Side-chain swaps in a nanobody against bacterial peptide methionine sulfoxide reductase MsrA

The target, MsrA: MEKEAIFAGGCFWCIEAAFVDMEGVLEVTSGYTDHYEAVKVVYDPDKVAYEKLLERFWQQIDPTDPNGQFADVGPQYRTAIFYADDAQKRAAEKSRDELDRSGKFEEPIVTEILPVGEFYPAEDYHQEYYRKNPTHYKLYKAGSGREGYIKKTWGKD

The starting nanobody, numbered sequentially along its chain: QVQLQESGGGLVQAGGSLRLSCAASGTIFSLGTSGWYRQAPGKERELVASINIAGLPWYADSVKGRFTISRDNAKNTVYLQMNSLKPEDTAVYYCAVYIKFGIGGLPPGYYWGQGTQVTVSS

Predicted structure:
Amino acid sequence: MEKEAIFAGGCFWCIEAAFVDMEGVLEVTSGYTDHYEAVKVVYDPDKVAYEKLLERFWQQIDPTDPNGQFADVGPQYRTAIFYADDAQKRAAEKSRDELDRSGKFEEPIVTEILPVGEFYPAEDYHQEYYRKNPTHYKLYKAGSGREGYIKKTWGKD
Amino acid sequence: QVQLQESGGGLVQAGGSLRLSCAASGTIFSLGTSGWYRQAPGKERELVASINIAGLPWYADSVKGRFTISRDNAKNTVYLQMNSLKPEDTAVYYCAVYIKFGIGGLPPGYYWGQGTQVTVSS
């Protein structure tokens, strides 16, 4: 049976791209929940565990930034994990605690763990924007600092 | 180039209300997150309210419950209803839109208005 996971990690194009090619991920939709830019990931739990989605999510964000993500400042770009049930909540909390205790970051992890609310898909022209306007997307991706951060922190793009 | 123009500021007694308007010269508010910022003398500019493309608002704790942001895309206008005003709300209020990706042929970045003065007397 399909399950849903919702993440806010700053620019939803960047977070969408992180999940779209994972085995077991069936659909990724960019949108909004509360004030956040967010993505909704539909996945097959027999092919990919929620914990693997969490691992991928943590690798995309600066979880110590209380004001935004990289070049994007504002409450809509703050990080959060939205849980749909107690199992997701416990997994998210466990993953945050383990990351915090790992000593990987010098500042506390501020990513919020919140109950899922209503998710509003972005309008169709926002979906696939990186394909529709690749020159502007490439300039943003190169200049935002996210790619450089991921490589420095995790040793990969 | 799209320009933003604030109006509705002025002098008001504590406990009073004001409604700020931000009119745009072209389509912009459906393309990015809009916000109201304020800057009091000797302080840094701070975001007090924002409204995203989906129409969902955010408020700073200092104004939550007193201020309401809204948007009318047909009129290219964003509003800030300010109720129960306090002397601490005295500031120049600026509207802004953040365009993340150059959508609609607009260069990415912040688009700012010139500001409108709000003065709340005790």

All structures and effects on binding described here are computer predictions, not measurements.

What does P107Q do to the starting design? The binder's Pro107, in CDR3, has no steady contact with the target. The swap is predicted to be severely damaging, and the variant has no reliable placement on MsrA. Contacts do not explain this, though proline restricts the backbone and may hold the loop in a useful shape. The starting design remains the running best.

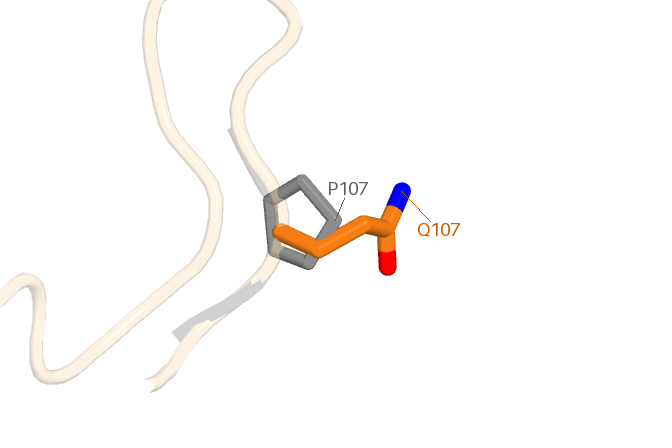
P107Q laid onto the earlier design's pose, with no target residue near enough to draw; close-ups show the old side chain in gray, the new in orange and target residues in blue. These views use one predicted model apiece and draw its polar contacts as dashes; a bond that most other predictions lack is treated as absent in the text.

How does L56F fare in CDR2? Leu56 rests against the target's loop residues Asp34 and Tyr120. The change is predicted to be advantageous and enters the running best. Phe56 keeps the same partners, while the binder's Tyr110 loses a hydrogen bond to the backbone of target Val73. The flat ring may cover this patch better in this design, but the contacts show no clear gain.

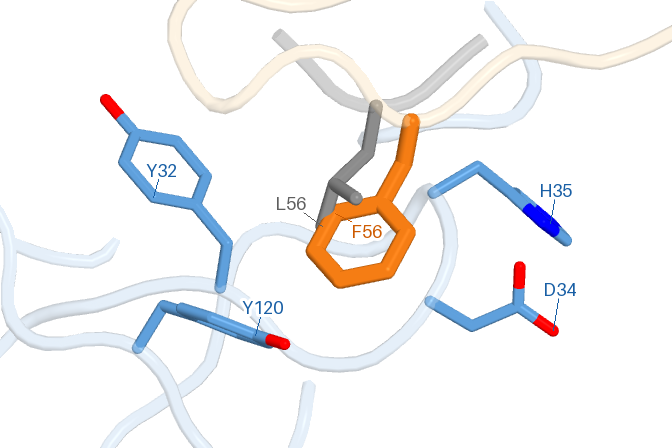
L56F with target Tyr32, Asp34, His35 and Tyr120.

What happens with K100Q? Lys100, in CDR3, lies against target Trp13 and forms a salt bridge with Glu37, on a target strand. The swap is predicted to be damaging and is dropped. Gln100 packs and hydrogen-bonds with target Tyr77 instead. The binder's Ile53 gains contact with target Tyr32, but its Gly102 loses a backbone hydrogen bond to target Tyr125. A neutral amide probably cannot replace a positive charge near Glu37.

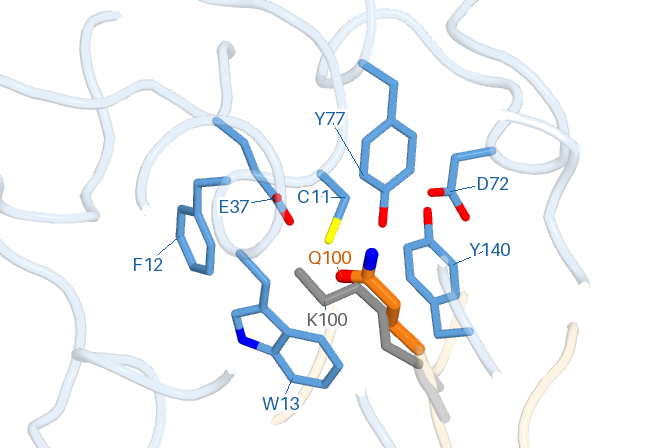
K100Q among target residues including Trp13, Glu37 and Tyr77.

What about I53P/K100R? In the running best, Ile53 of CDR2 only grazes target Tyr32, and Lys100 meets target Trp13 and Glu37. Together the swaps are predicted to be advantageous, and both are carried forward. Pro53 settles against Tyr32, and Arg100 keeps the lysine's partners while also reaching target Cys11, although the binder's Gly102 loses its bond to target Tyr125. A stiffer CDR2 or a broader charged group could each help, and this round cannot separate them.

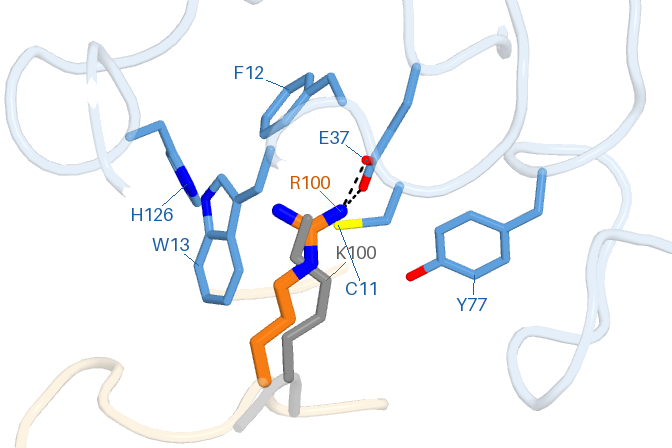
K100R among target residues including Cys11, Trp13 and Glu37.

With that pair in place, what does F56L do? Phe56 sits against target Asp34 and Tyr120. Going back to leucine is predicted to be advantageous, so the running best becomes the start plus I53P/K100R. Leu56 touches the same residues, and the binder's Asn52 now leans on target Tyr32. The preference at position 56 has reversed, which suggests that it depends on the surrounding loop, perhaps on Pro53.

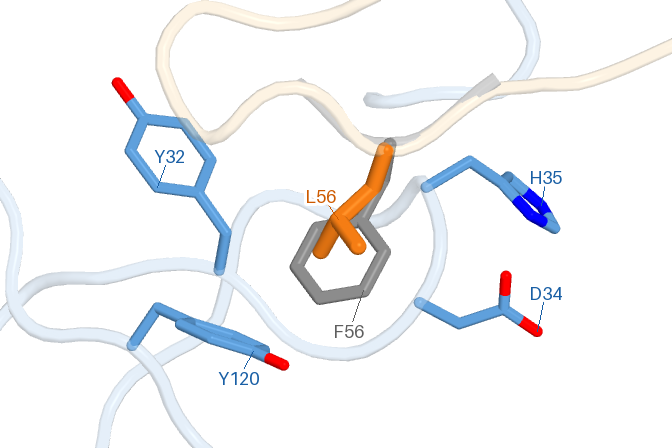
F56L with target Tyr32, Asp34, His35 and Tyr120.

How does the design respond to Y98F? Tyr98, in CDR3, hydrogen-bonds to target Asp72 and packs against Tyr77 in the same target loop. Removing the hydroxyl is predicted to be tolerated, with no real change, and the running best stands. Phe98 loses the bond and only brushes Tyr77. The bond to Asp72 seems to be worth little, perhaps because water can serve both partners equally well.

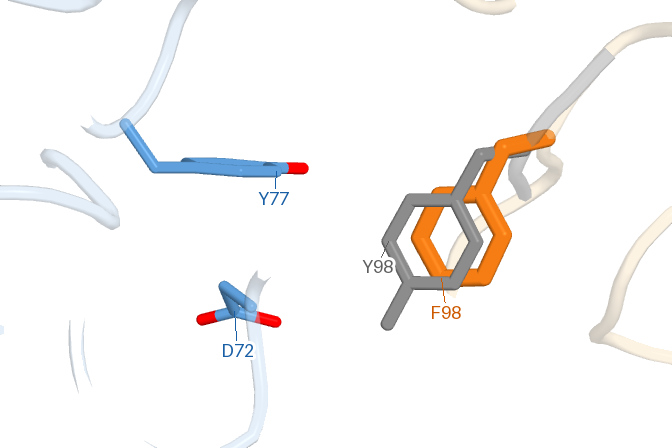
Y98F with target Asp72 and Tyr77.

What comes of Y98L/I103R? Tyr98 contacts target Asp72 and Tyr77, while Ile103, further along CDR3, nestles against the target's helical residues Trp13, Tyr125 and His126. The pair is predicted to be tolerated but brings no gain, so neither swap is kept. Leu98 still meets Tyr77, and Arg103 trades its packing for a salt bridge with target Glu123. The binder's Phe101 gains contact with target Tyr125 and loses His136. Both positions may be permissive, or their effects may cancel.

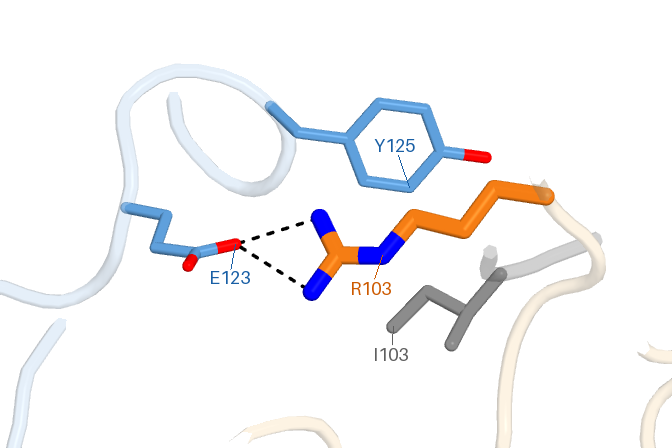
I103R with target Glu123 and Tyr125, the old binder laid onto the new pose.

What is the effect of P53R? Pro53 lies against the ring of target Tyr32. The prediction is that this swap is very damaging, and proline stays. Arg53 forms a salt bridge with target Glu123 and a hydrogen bond to target His126, but neither it nor the binder's Asn52 now packs against Tyr32. The new polar contacts apparently cannot make up for the close fit of CDR2 on that ring.

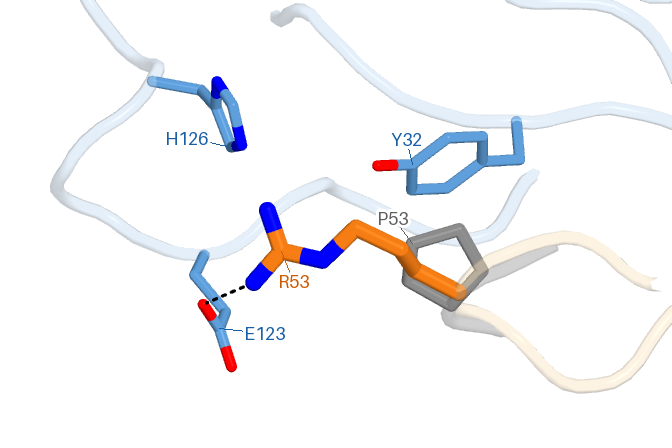
P53R with target Tyr32, Glu123 and His126.

How does L56V compare? Leu56 spans target Asp34 and Tyr120. Valine is predicted to be strongly damaging and is set aside. It still touches Asp34 but no longer Tyr120. Being a carbon shorter and branched next to the backbone, it probably lacks the reach that leucine and phenylalanine share.

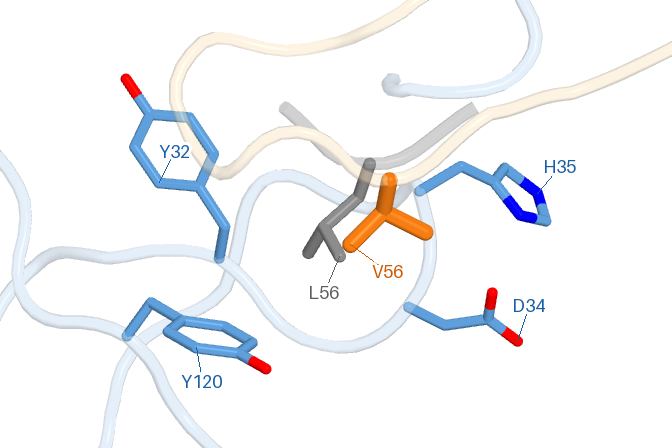
L56V with target Tyr32, Asp34, His35 and Tyr120.

What does I103L do? Ile103 contacts target Trp13, Tyr125 and His126. Moving the branch of this side chain is predicted to be tolerated, with an essentially neutral effect, and the running best keeps isoleucine. Leu103 packs only against Tyr125. As in the round with arginine here, close contact with Trp13 and His126 appears dispensable.

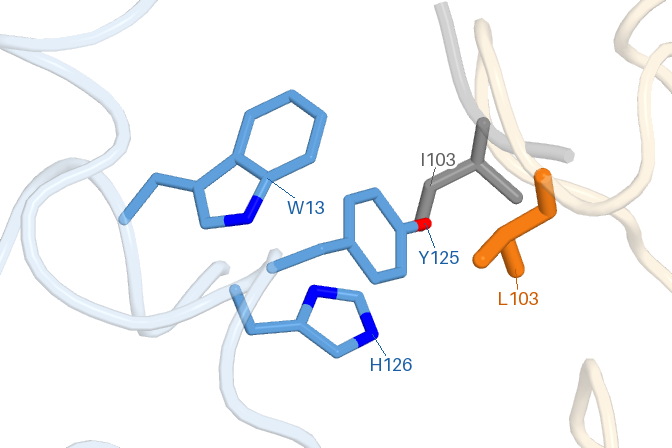
I103L with target Trp13, Tyr125 and His126.

And R100L? Arg100 runs alongside target Cys11, Trp13 and Tyr140 and pairs with the charge of Glu37. Leucine is predicted to be damaging, so arginine remains. Leu100 retains Trp13 and Tyr140 but loses Cys11 and the salt bridge. Taken with the glutamine result, this suggests that the site favors a positive charge over either a polar or a greasy neutral group.

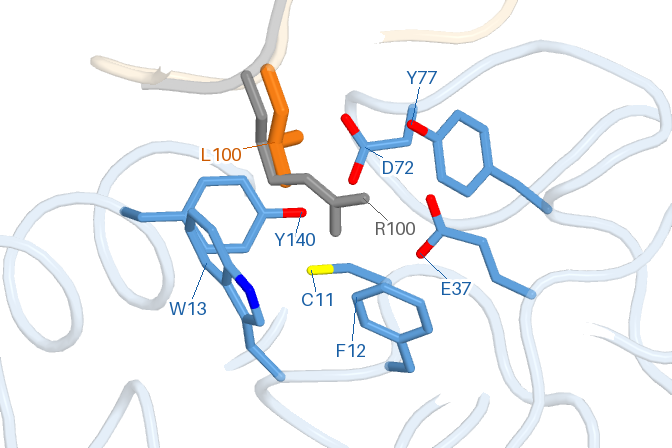
R100L among target residues including Cys11, Trp13, Glu37 and Tyr140.

What happens with L56Y? Leu56 again starts out against target Asp34 and Tyr120. This swap is predicted to be highly damaging and is not kept. Like valine, Tyr56 holds on to Asp34 and loses Tyr120. Ring size alone is an unlikely cause, since phenylalanine reaches both. The added hydroxyl may fit poorly and turn the ring away.

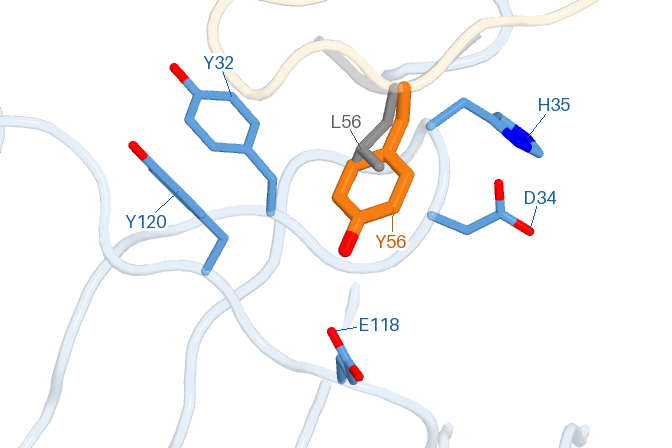
L56Y among target residues including Asp34, Glu118 and Tyr120.

How does T33R/L56F fare? In the starting design, Thr33 of CDR1 touches target Gln76, and Leu56 packs against target Asp34 and Tyr120. The combination is predicted to be severely damaging, and both swaps are discarded. No dependable binding arrangement emerges. The same sequence with Thr33 was an earlier running best, which points to Arg33, perhaps too bulky for the space beside Gln76.

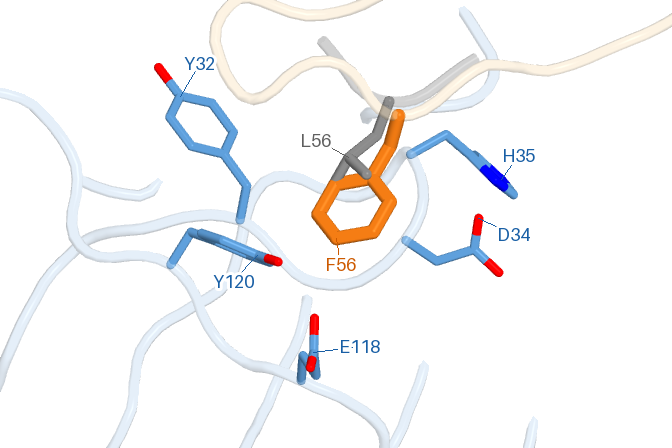
The L56F swap of this pair, among target residues including Asp34 and Tyr120.

What does Y98E bring? Tyr98 donates a hydrogen bond to target Asp72 and rests on target Tyr77. Glutamate is predicted to be advantageous and joins I53P/K100R in the running best. Glu98 both packs and hydrogen-bonds with Tyr77, and the binder's Gly102 regains its backbone bond to target Tyr125. These gains may outweigh the repulsion expected from placing one negative charge near another, that of Asp72.

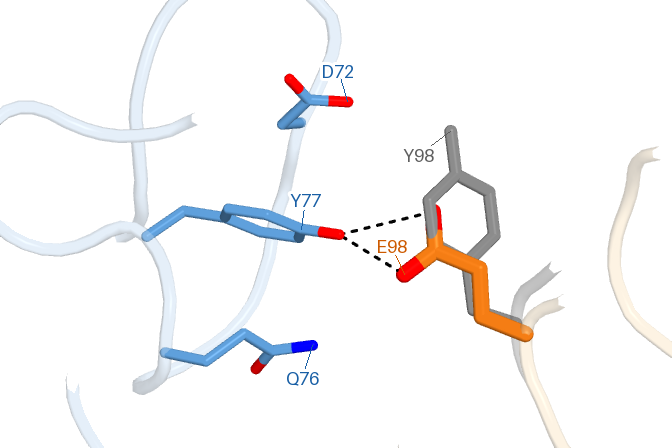
Y98E with target Asp72, Gln76 and Tyr77.

What follows from P53I/E98Y? Pro53 packs against target Tyr32, and Glu98 is hydrogen-bonded to target Tyr77. Restoring both starting residues is predicted to be very damaging, so the running best is unchanged. Tyr98 recovers its bond to target Asp72, and CDR3 picks up contacts with target Tyr140 and Val73. CDR2, however, loosens: Ile53 scarcely meets Tyr32, Asn52 loses target Tyr32 and the Asp34 backbone, and Ala54 leaves target Tyr120. That loosening is a plausible cause, though the cost cannot be assigned to one swap.

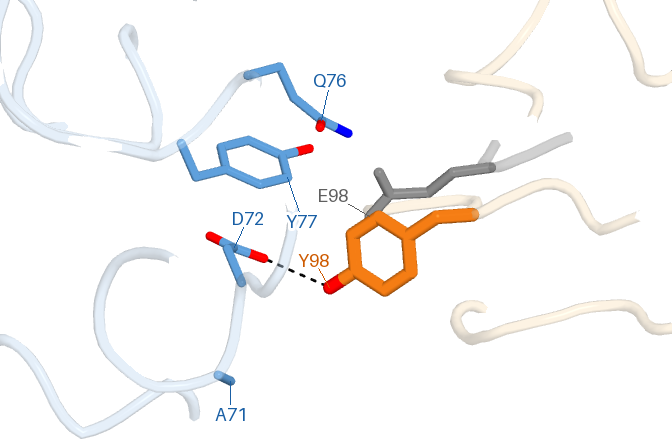
E98Y with target Ala71, Asp72, Gln76 and Tyr77.

What does R100K do in this setting? Arg100 lies against target Trp13 and forms a salt bridge with target Glu37. Lysine is predicted to be tolerated, performing about equally, and arginine is retained. Lys100 only skims target Cys11, Trp13, Asp72, Tyr77 and Tyr140, with no salt bridge, and the binder's Gly102 loses its bond to target Tyr125. A positive charge in this acidic neighborhood may therefore matter more than a particular pairing.

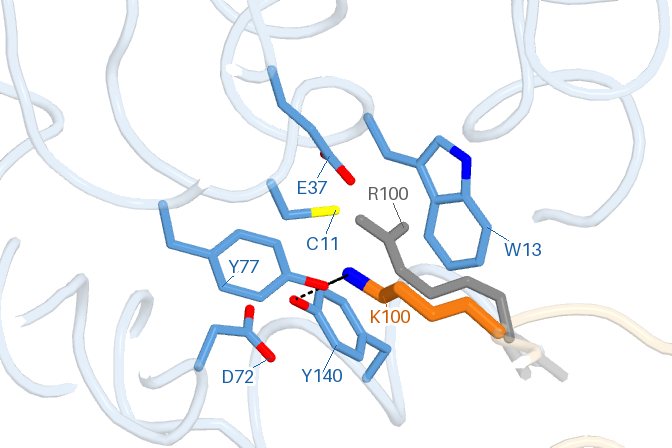
R100K among target residues including Trp13, Glu37 and Asp72.

How does A54D/F101Y turn out? Ala54, in CDR2, tucks against target Tyr32 and Tyr120. Phe101, in CDR3, contacts target His136 and hydrogen-bonds through its backbone to target Tyr125 and Tyr129. The pair is predicted to be severely damaging and is left behind, with no trustworthy model of the complex. Aspartate may sit badly between aromatic rings, or the new hydroxyl may crowd the target helices, but neither swap is tested alone.

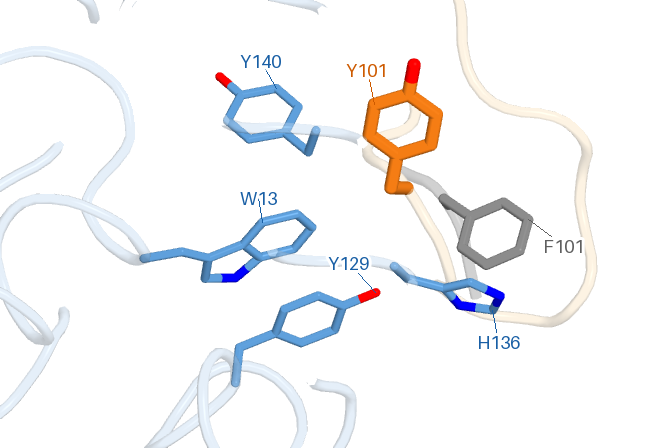
F101Y with target Trp13, Tyr129, His136 and Tyr140.

The best design overall carries I53P/Y98E/K100R. It is predicted to be far better than the start, and its interface is modelled with confidence.

Its sequence: QVQLQESGGGLVQAGGSLRLSCAASGTIFSLGTSGWYRQAPGKERELVASINPAGLPWYADSVKGRFTISRDNAKNTVYLQMNSLKPEDTAVYYCAVEIRFGIGGLPPGYYWGQGTQVTVSS

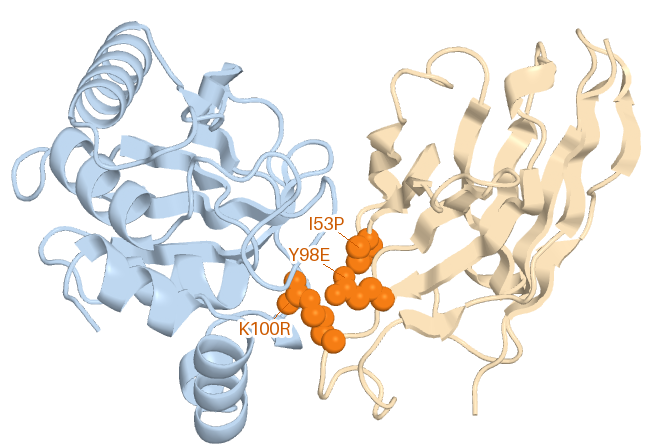
The final complex, with the target in pale blue, the binder in pale orange and the side chains that differ from the start as orange spheres.

On the CDR2 side, the predictions favor a close fit over target Tyr32, Asp34 and Tyr120. The binder supplies it with Asn52, a compact Pro53, a small Ala54 and a hydrophobic residue at 56 that reaches Tyr120, with leucine preferred in the later designs. Nearby, the binder's Trp58 rests on target His35 and Pro75, and its framework Leu47 on Pro75, though neither is varied.

In CDR3, the predictions favor arginine or lysine at 100, near target Trp13 and Glu37, and glutamate at 98, bonded to target Tyr77. The backbone of binder residues 101 to 103 hydrogen-bonds to target Tyr125, and that of Phe101 to Tyr129 as well, while the side chain at 103 has some latitude. The predictions argue against a neutral residue at 100, valine or tyrosine at 56, arginine at 33 or 53, glutamine in place of Pro107, and A54D/F101Y together.